Researcher: The target is glutaredoxin from an unclassified actinomycete, possibly one domain of it.
Target: MSSILFVTRAGCMLCAEARPLVETEAARRGHAFEVADIDRLDWQARWGDRVPVVLRDGVEVLSGRFTRRLIRRALR
The starting binder is a nanobody, and it is the first parent.
Starting binder: EVQLVESGGGLVQAGGSLRLSCAASGRTSSSLIVGWFRQAPGKERTFVARILLLVDLTYYADSVKGRFTISRDNAKNTVYLQMNSLKPEDTAIYYCAATPVSGWSEDDYYWGQGTQVTVSS

The two are predicted to dock like this:
Amino acid sequence: MSSILFVTRAGCMLCAEARPLVETEAARRGHAFEVADIDRLDWQARWGDRVPVVLRDGVEVLSGRFTRRLIRRALR
Amino acid sequence: EVQLVESGGGLVQAGGSLRLSCAASGRTSSSLIVGWFRQAPGKERTFVARILLLVDLTYYADSVKGRFTISRDNAKNTVYLQMNSLKPEDTAIYYCAATPVSGWSEDDYYWGQGTQVTVSS
């Protein structure tokens, strides 16, 4: 239904904790799920201090710290 | 599978401008990064610029910052490289390339056949 992009970086504990929750909810809703590592792509200036970031169809819907409830709302 | 066709190369005098085009076709279920690389005679292929199509997020090699601009035309599935203030050192074959955002390395890129840019002094 939608395309979900999870923006992450190495060594990000919030990212590691959030990724499986976002991935699981995306799968439950039938959304495509992809991961982008900002360090591999050198996009630190855009998102470096704000990871994890979740984009839904190119629109940022979550960033930083977010709950399971917020994940479910953002990906409904 | 994605196919890429570059166009717009040619001969231009130093200080001039040139716009390269990369027409993308085919199907993909992934978000794409599209970019330009160049290869001067006897040198390795090097990165020039890329754009993440999903959000129009761009990144440039230091050697071209401020002179080159990568952009896209959503209506035509085309990515452009506007090259201004060209120098003889910019002479190269320019390749368009595309990869999924989850791509691992240059080995995961789909490549065009290249277009020659020659900058004379």
The complexes are computed models, and each outcome is a score from a structure predictor, with no experiment behind it. Take R50Y in CDR2 with G103I in CDR3. What happens?

Modeller: Computed binding goes down, and the parent stays. In the parent, R50's side chain hydrogen-bonds to the backbone of the target's L41, forms a salt bridge with D42 and lies against W43, while G103's backbone bonds to R40. The variant gives no reliable pose. Tyrosine has no positive charge to offer D42, which may contribute, but G103I changes too.

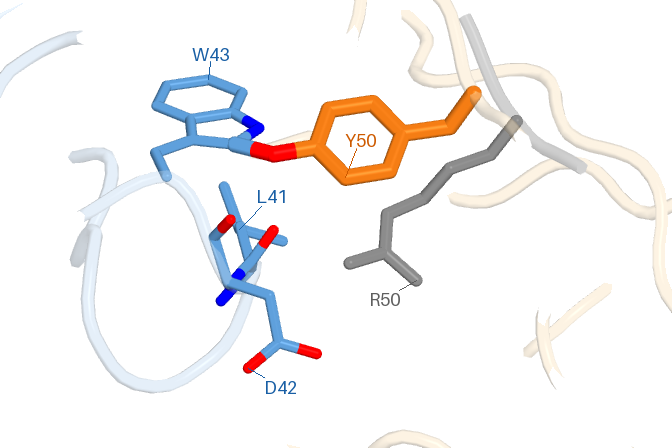
R50Y beside the target's L41, D42 and W43, with the old side chain in gray, the new one in orange and the target in blue. Throughout, dashed lines are the polar contacts of just the one model drawn; the text goes by what most predictions agree on, which may be fewer bonds.

Researcher: Next, L54M/L57V in CDR2 and W104E in CDR3.

Modeller: This variant ranks level with the parent, which is kept. L54 touches the target's L5 and G58; M54 keeps L5 and swaps G58 for S3. V57 holds all three of L57's partners, W43, R46 and W47. Position 104 only grazes R40 either way. The CDR2 mutations keep nonpolar side chains on the same surface, which probably explains the tie.

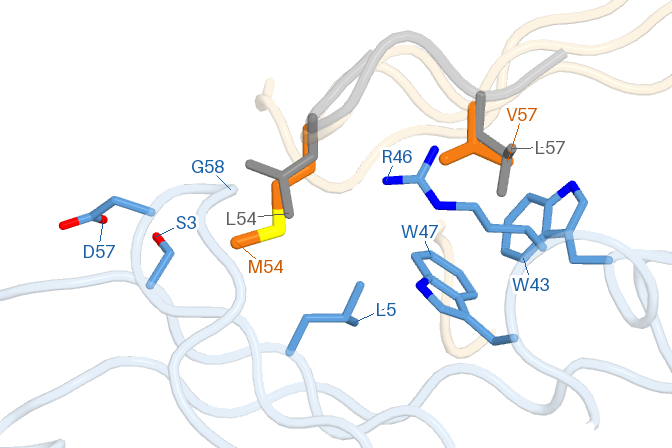
L54M and L57V near the target's L5, W43, R46, W47 and G58.

Researcher: And S31T in CDR1, L57I in CDR2 and W104R in CDR3, again from the starting binder?

Modeller: Predicted binding is weaker, so nothing carries over. S31 hydrogen-bonds to the target's E34 through both backbone and side chain, and L57 covers W43, R46 and W47. The variant's own contacts can't be read, because its pose is uncertain. W104R puts a positive charge near the target's R40, and that repulsion may hurt. The other two mutations are mild but can't be cleared.

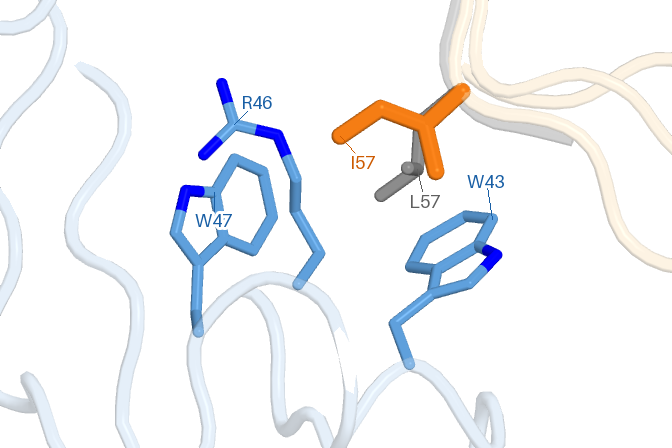
L57I laid onto the parent's pose, beside the target's W43, R46 and W47.

Researcher: What about S30D in CDR1, V55L in CDR2 and W104S in CDR3?

Modeller: It ranks lower than the parent, which stays in place. S30 hydrogen-bonds to the target's E34, and V55 sits against W47 and G58. No dependable pose shows what replaces those contacts. Aspartate at 30 would bring a negative charge towards E34, also negative, so repulsion is a fair suspicion. The trial doesn't separate it from V55L or W104S.

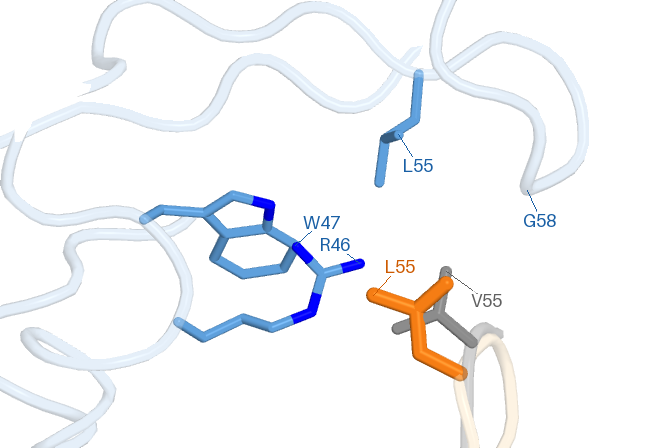
V55L near the target's W47, L55 and G58.

Researcher: Consider three CDR2 mutations, L54M/L57V/Y59S.

Modeller: Computed binding barely moves, and the parent remains. M54 touches the target's S3, L5 and G58, and V57 again keeps W43, R46 and W47. Y59 lies against D42, whereas S59 makes only light contact with L41, D42 and W43. R50 also loses its salt bridge with D42. With no drop to show for that, the salt bridge looks dispensable here, perhaps because the nonpolar contacts persist.

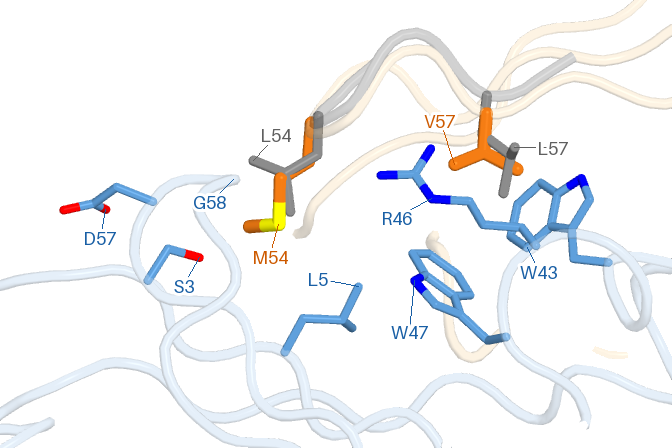
L54M and L57V beside the target's S3, L5, W43, R46, W47 and G58.

Researcher: Now T28I in CDR1, L54I/V55L in CDR2 and W104Y in CDR3.

Modeller: The variant is predicted to bind more weakly, and it is set aside. T28 has no steady contact with the target, L54 meets L5 and G58, V55 meets W47 and G58, and W104 brushes R40. The new pose is too uncertain to interpret. Both CDR2 mutations stay nonpolar, so the contacts don't explain the fall.

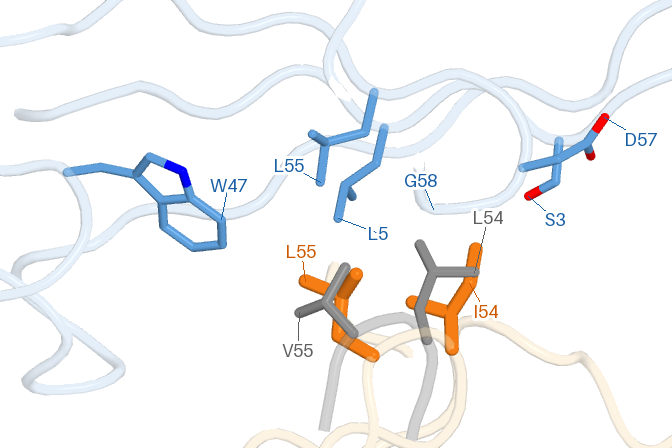
L54I and V55L near the target's L5, W47, L55 and G58.

Researcher: How does S30P/R50T/G103E/S105N fare, with one mutation in CDR1, one in CDR2 and two in CDR3?

Modeller: It ranks lower, and the parent holds. The parent's contacts at stake are S30 with the target's E34, R50 with L41, D42 and W43, and G103's backbone with R40; S105 has no steady contact. The model settles on no clear pose. Threonine is shorter than arginine and uncharged, so R50T plausibly gives up much of that contact, though four mutations share the result.

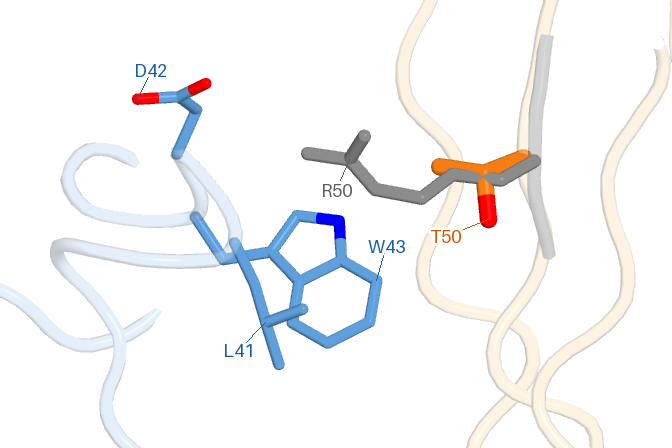
R50T laid onto the parent's pose, near the target's L41, D42 and W43.

Researcher: Try L52S in CDR2 with V101I in CDR3.

Modeller: Predicted binding drops, and neither mutation is kept. L52 rests on the target's W43, and V101 on L5 and E34. The new contacts are unresolved. Serine is small and polar, a poor stand-in for leucine against a tryptophan, so L52S is the likelier cost. V101I is a gentler change, but it isn't tested alone.

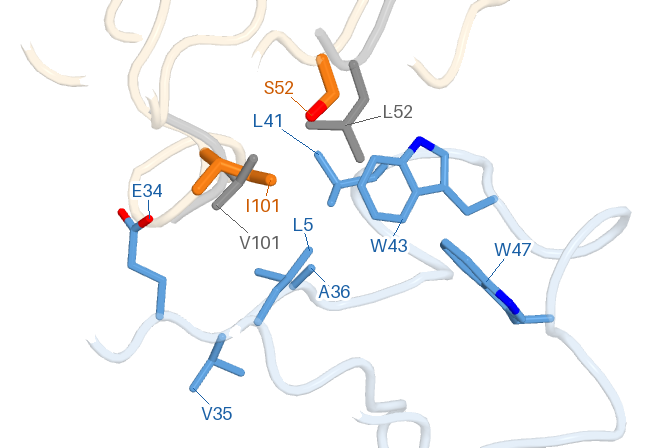
L52S and V101I beside the target's L5, E34 and W43.

Researcher: And S31Q in CDR1 with L54E in CDR2?

Modeller: This one is also predicted to bind more weakly, and the parent stays. S31 has its two hydrogen bonds to the target's E34, and L54 its contacts with L5 and G58. The variant's pose can't be trusted. Glutamate would set a charge against nonpolar L5, which is probably unfavorable. Whether S31Q adds to the loss is open.

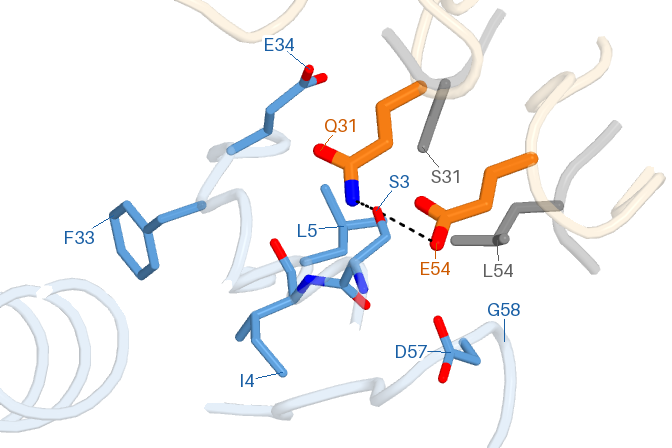
S31Q and L54E near the target's L5, E34 and G58.

Researcher: What does S31R/L54Q/V55L/G103E do?

Modeller: Computed binding goes down, so the starting binder is still the parent. The mutations replace S31 at the target's E34, L54 at L5 and G58, V55 at W47 and G58, and G103 at R40. No firm pose emerges. Arginine at 31 has the right charge for E34, yet the set as a whole loses. Polar glutamine facing L5 may be part of the reason.

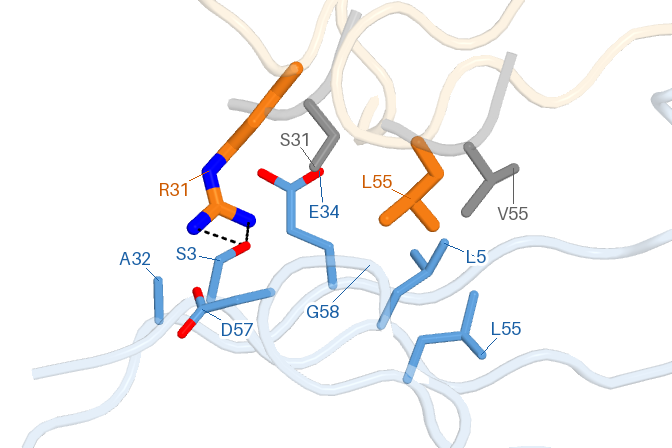
S31R and V55L beside the target's E34, L55 and G58.

Researcher: Then I33M in CDR1, L54Q/L57Y in CDR2 and G103W in CDR3.

Modeller: The variant ranks lower and isn't adopted. I33 lies against the target's L41 and W43, L57 against W43, R46 and W47, and L54 against L5 and G58, while G103 bonds to R40 through its backbone. What the new side chains do is unclear from the model. L54Q again swaps a nonpolar side chain for a polar one near L5, a plausible cost among several.

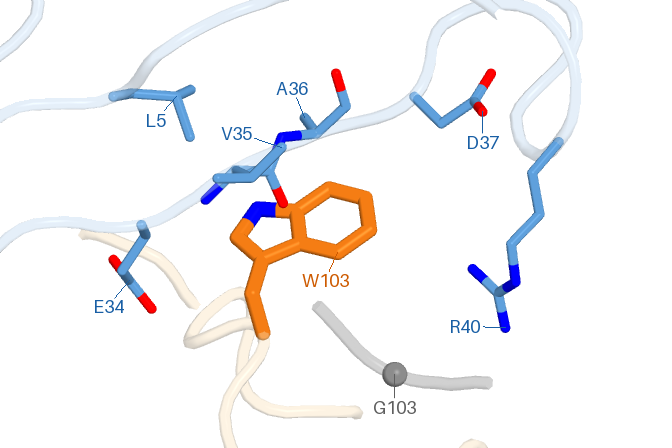
G103W laid onto the parent's pose, near the target's E34, A36 and R40.

Researcher: Next is L57V/Y59S in CDR2 with W104E in CDR3.

Modeller: Predicted binding is stronger, and this variant becomes the parent, carrying V57, S59 and E104. V57 keeps the target's W43, R46 and W47. S59's side chain hydrogen-bonds to L41's backbone and still meets D42; a small polar residue suits that role. E104 only skims R40. Elsewhere, T58's backbone bonds to W43 and S102's side chain to V35's backbone, while S30 loses E34 and R50 loses its salt bridge with D42. The gain belongs to the set, since no single mutation is isolated.

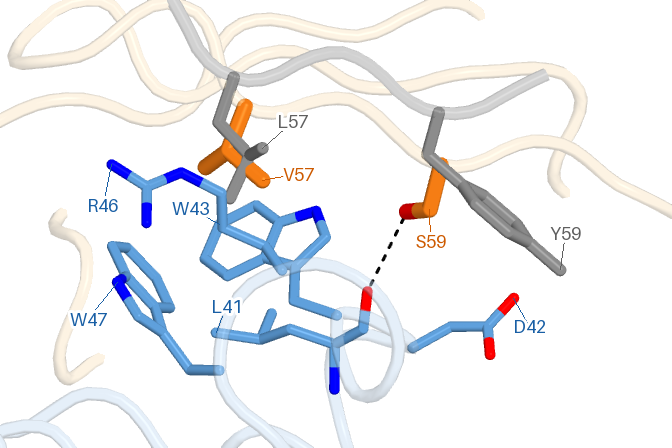
L57V and Y59S beside the target's L41, D42, W43, R46 and W47.

Researcher: From that new parent, V55T in CDR2 and G103K in CDR3?

Modeller: Computed binding goes up again, and T55 and K103 carry forward. T55 touches the target's W47, L55 and G58 only lightly, less than V55 did. K103 bonds to R40 through its backbone, where G103 had just a faint contact. L54 now also reaches D57, S102 loses its bond to V35, and E104 settles against R40. Attraction between those opposite charges may help.

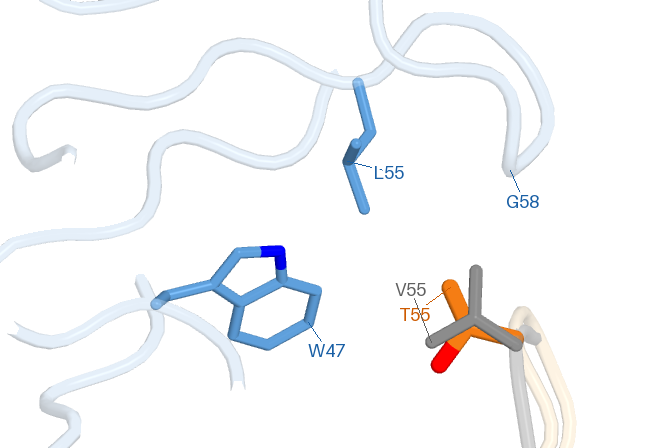
V55T near the target's W47, L55 and G58.

Researcher: Now S30L, T58D, V101L and S102R together, spanning all three CDRs.

Modeller: The variant ranks far lower, and the parent is unchanged. T58's backbone bonds to the target's W43; V101 meets L5, E34 and A36 and bonds to R40 through its backbone; S30 lightly touches E34, and S102 lightly touches V35 and R40. The new pose is unreliable. S102R would place positive charge near R40, so repulsion is one candidate cause among four mutations.

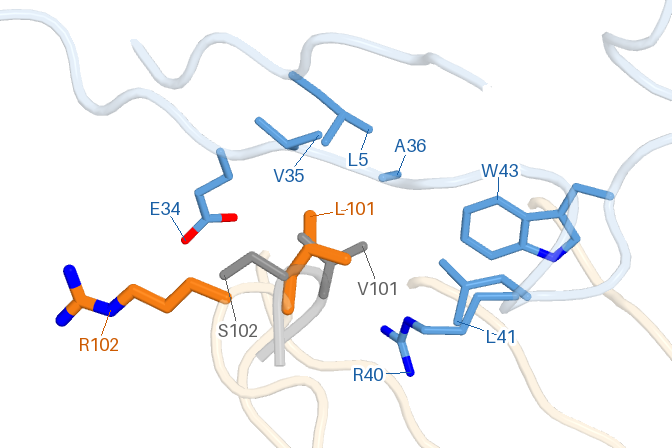
V101L and S102R beside the target's L5, E34, A36 and R40.

Researcher: What about L54S in CDR2 with S102N/K103R in CDR3?

Modeller: Predicted binding is much weaker, and all three mutations are dropped. L54 covers the target's L5, D57 and G58, S102 lightly touches V35 and R40, and K103's backbone holds R40. Nothing definite can be read from the variant's pose. Serine offers little nonpolar surface to L5, which probably matters. K103R keeps the positive charge, so it looks the milder change.

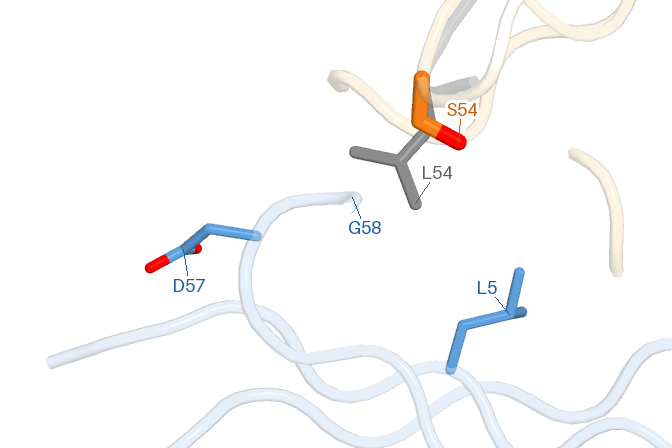
L54S near the target's L5, D57 and G58.

Researcher: And S31M in CDR1 with L52Y/L54N/S59L in CDR2?

Modeller: Computed binding falls sharply, leaving the parent as it was. At risk are S31's two bonds to the target's E34, L52's contact with W43, L54's with L5, D57 and G58, and S59's with L41 and D42. The model doesn't place the variant with confidence. Leucine at 59 can't hydrogen-bond to L41's backbone through its side chain, a likely loss, though not one tested separately.

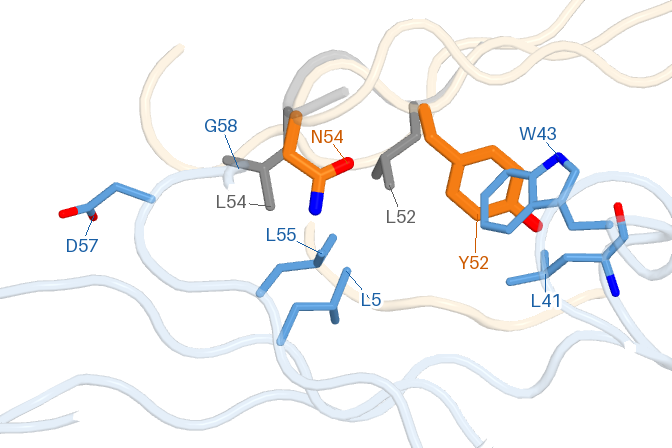
L52Y and L54N laid onto the parent's pose, beside the target's L5, W43, D57 and G58.

Researcher: Consider L32Y/I33V in CDR1, L54M in CDR2 and D107E in CDR3.

Modeller: It is predicted to bind far more tightly, and all four mutations enter the parent. M54 touches the target's S3, L5, L55 and G58, giving up D57; methionine's long, flexible side chain may suit that patch. V33 meets W43 only lightly, where I33 lay against L41 and W43. Positions 32 and 107 have no steady contact before or after. S31 trades its hydrogen bonds to E34 for simple packing, S102's side chain bonds to E34, and V101 shifts from L5 to W43. The contacts don't say which mutation matters most.

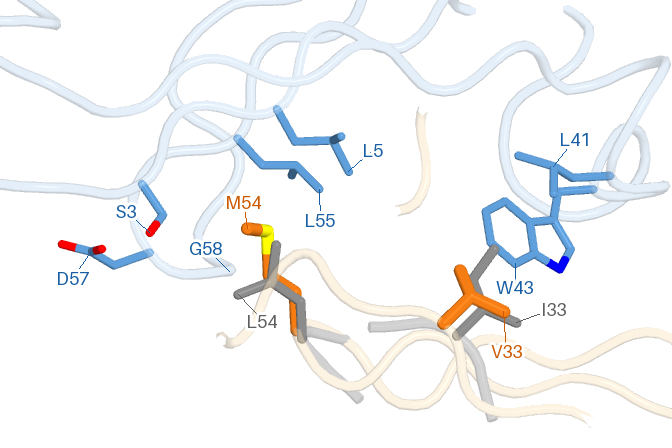
I33V and L54M near the target's S3, L5, W43, L55 and G58.

Researcher: Last, R50N/L52F in CDR2 with E104I in CDR3.

Modeller: The variant ranks far lower, so the parent stands. This pose is readable. N50 still bonds to the backbone of the target's L41 and adds a bond to W43, but R50's packing on both is gone. F52 keeps W43 and gains L5, while M54 loses L5 and L55. I104 merely brushes R40, where E104 had a salt bridge. Losing that charge pair may weigh heavily, though the three mutations aren't separated.

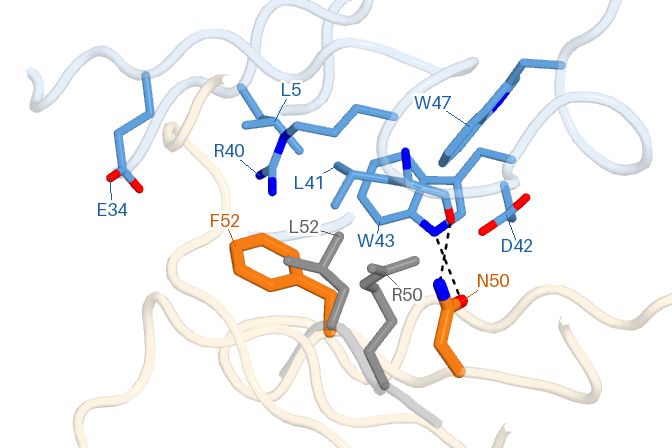
R50N and L52F beside the target's L5, L41, D42 and W43.

Researcher: Which design is the overall best?

Modeller: The one with L32Y/I33V/L54M/D107E added to the earlier gains. Against the starting binder it carries L32Y/I33V/L54M/V55T/L57V/Y59S/G103K/W104E/D107E, and it ranks far higher.
Final binder: EVQLVESGGGLVQAGGSLRLSCAASGRTSSSYVVGWFRQAPGKERTFVARILLMTDVTSYADSVKGRFTISRDNAKNTVYLQMNSLKPEDTAIYYCAATPVSKESEEDYYWGQGTQVTVSS

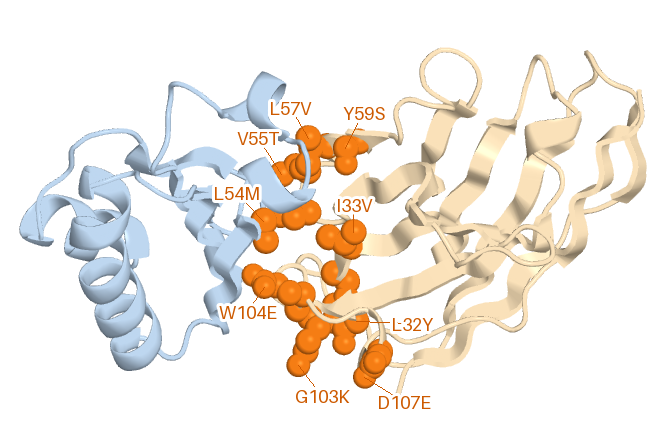
The whole final complex, with the target in pale blue, the binder in pale orange and the side chains that differ from the start as orange spheres.

Researcher: So what does this target want from a binder?

Modeller: The predictions favor a nonpolar CDR2 framed by a few polar contacts. Position 57 wants a compact nonpolar residue against the target's W43, R46 and W47, and valine serves in every variant that has it. Position 54 wants leucine or methionine near L5; glutamate, glutamine, serine and asparagine appear only in variants that rank lower, as does isoleucine. Leucine at 52 suits W43, and serine, tyrosine and phenylalanine there all come with losses. Arginine at 50 is worth keeping for L41 and W43, even without its salt bridge to D42.

Among the polar contacts, serine at 59 reaches L41's backbone, and glutamate at 104 pairs with R40. Position 103 holds R40 through its backbone, with lysine in the best design. Small serines at 31 and 102 suit the area around E34. Things to avoid are added negative charge near E34, added positive charge near R40, and polar side chains against L5. Leucine at 55 also fares badly each time, without a clear reason. Most of these mutations are tested in groups, so the lessons are leanings rather than proof, and real binding remains unknown.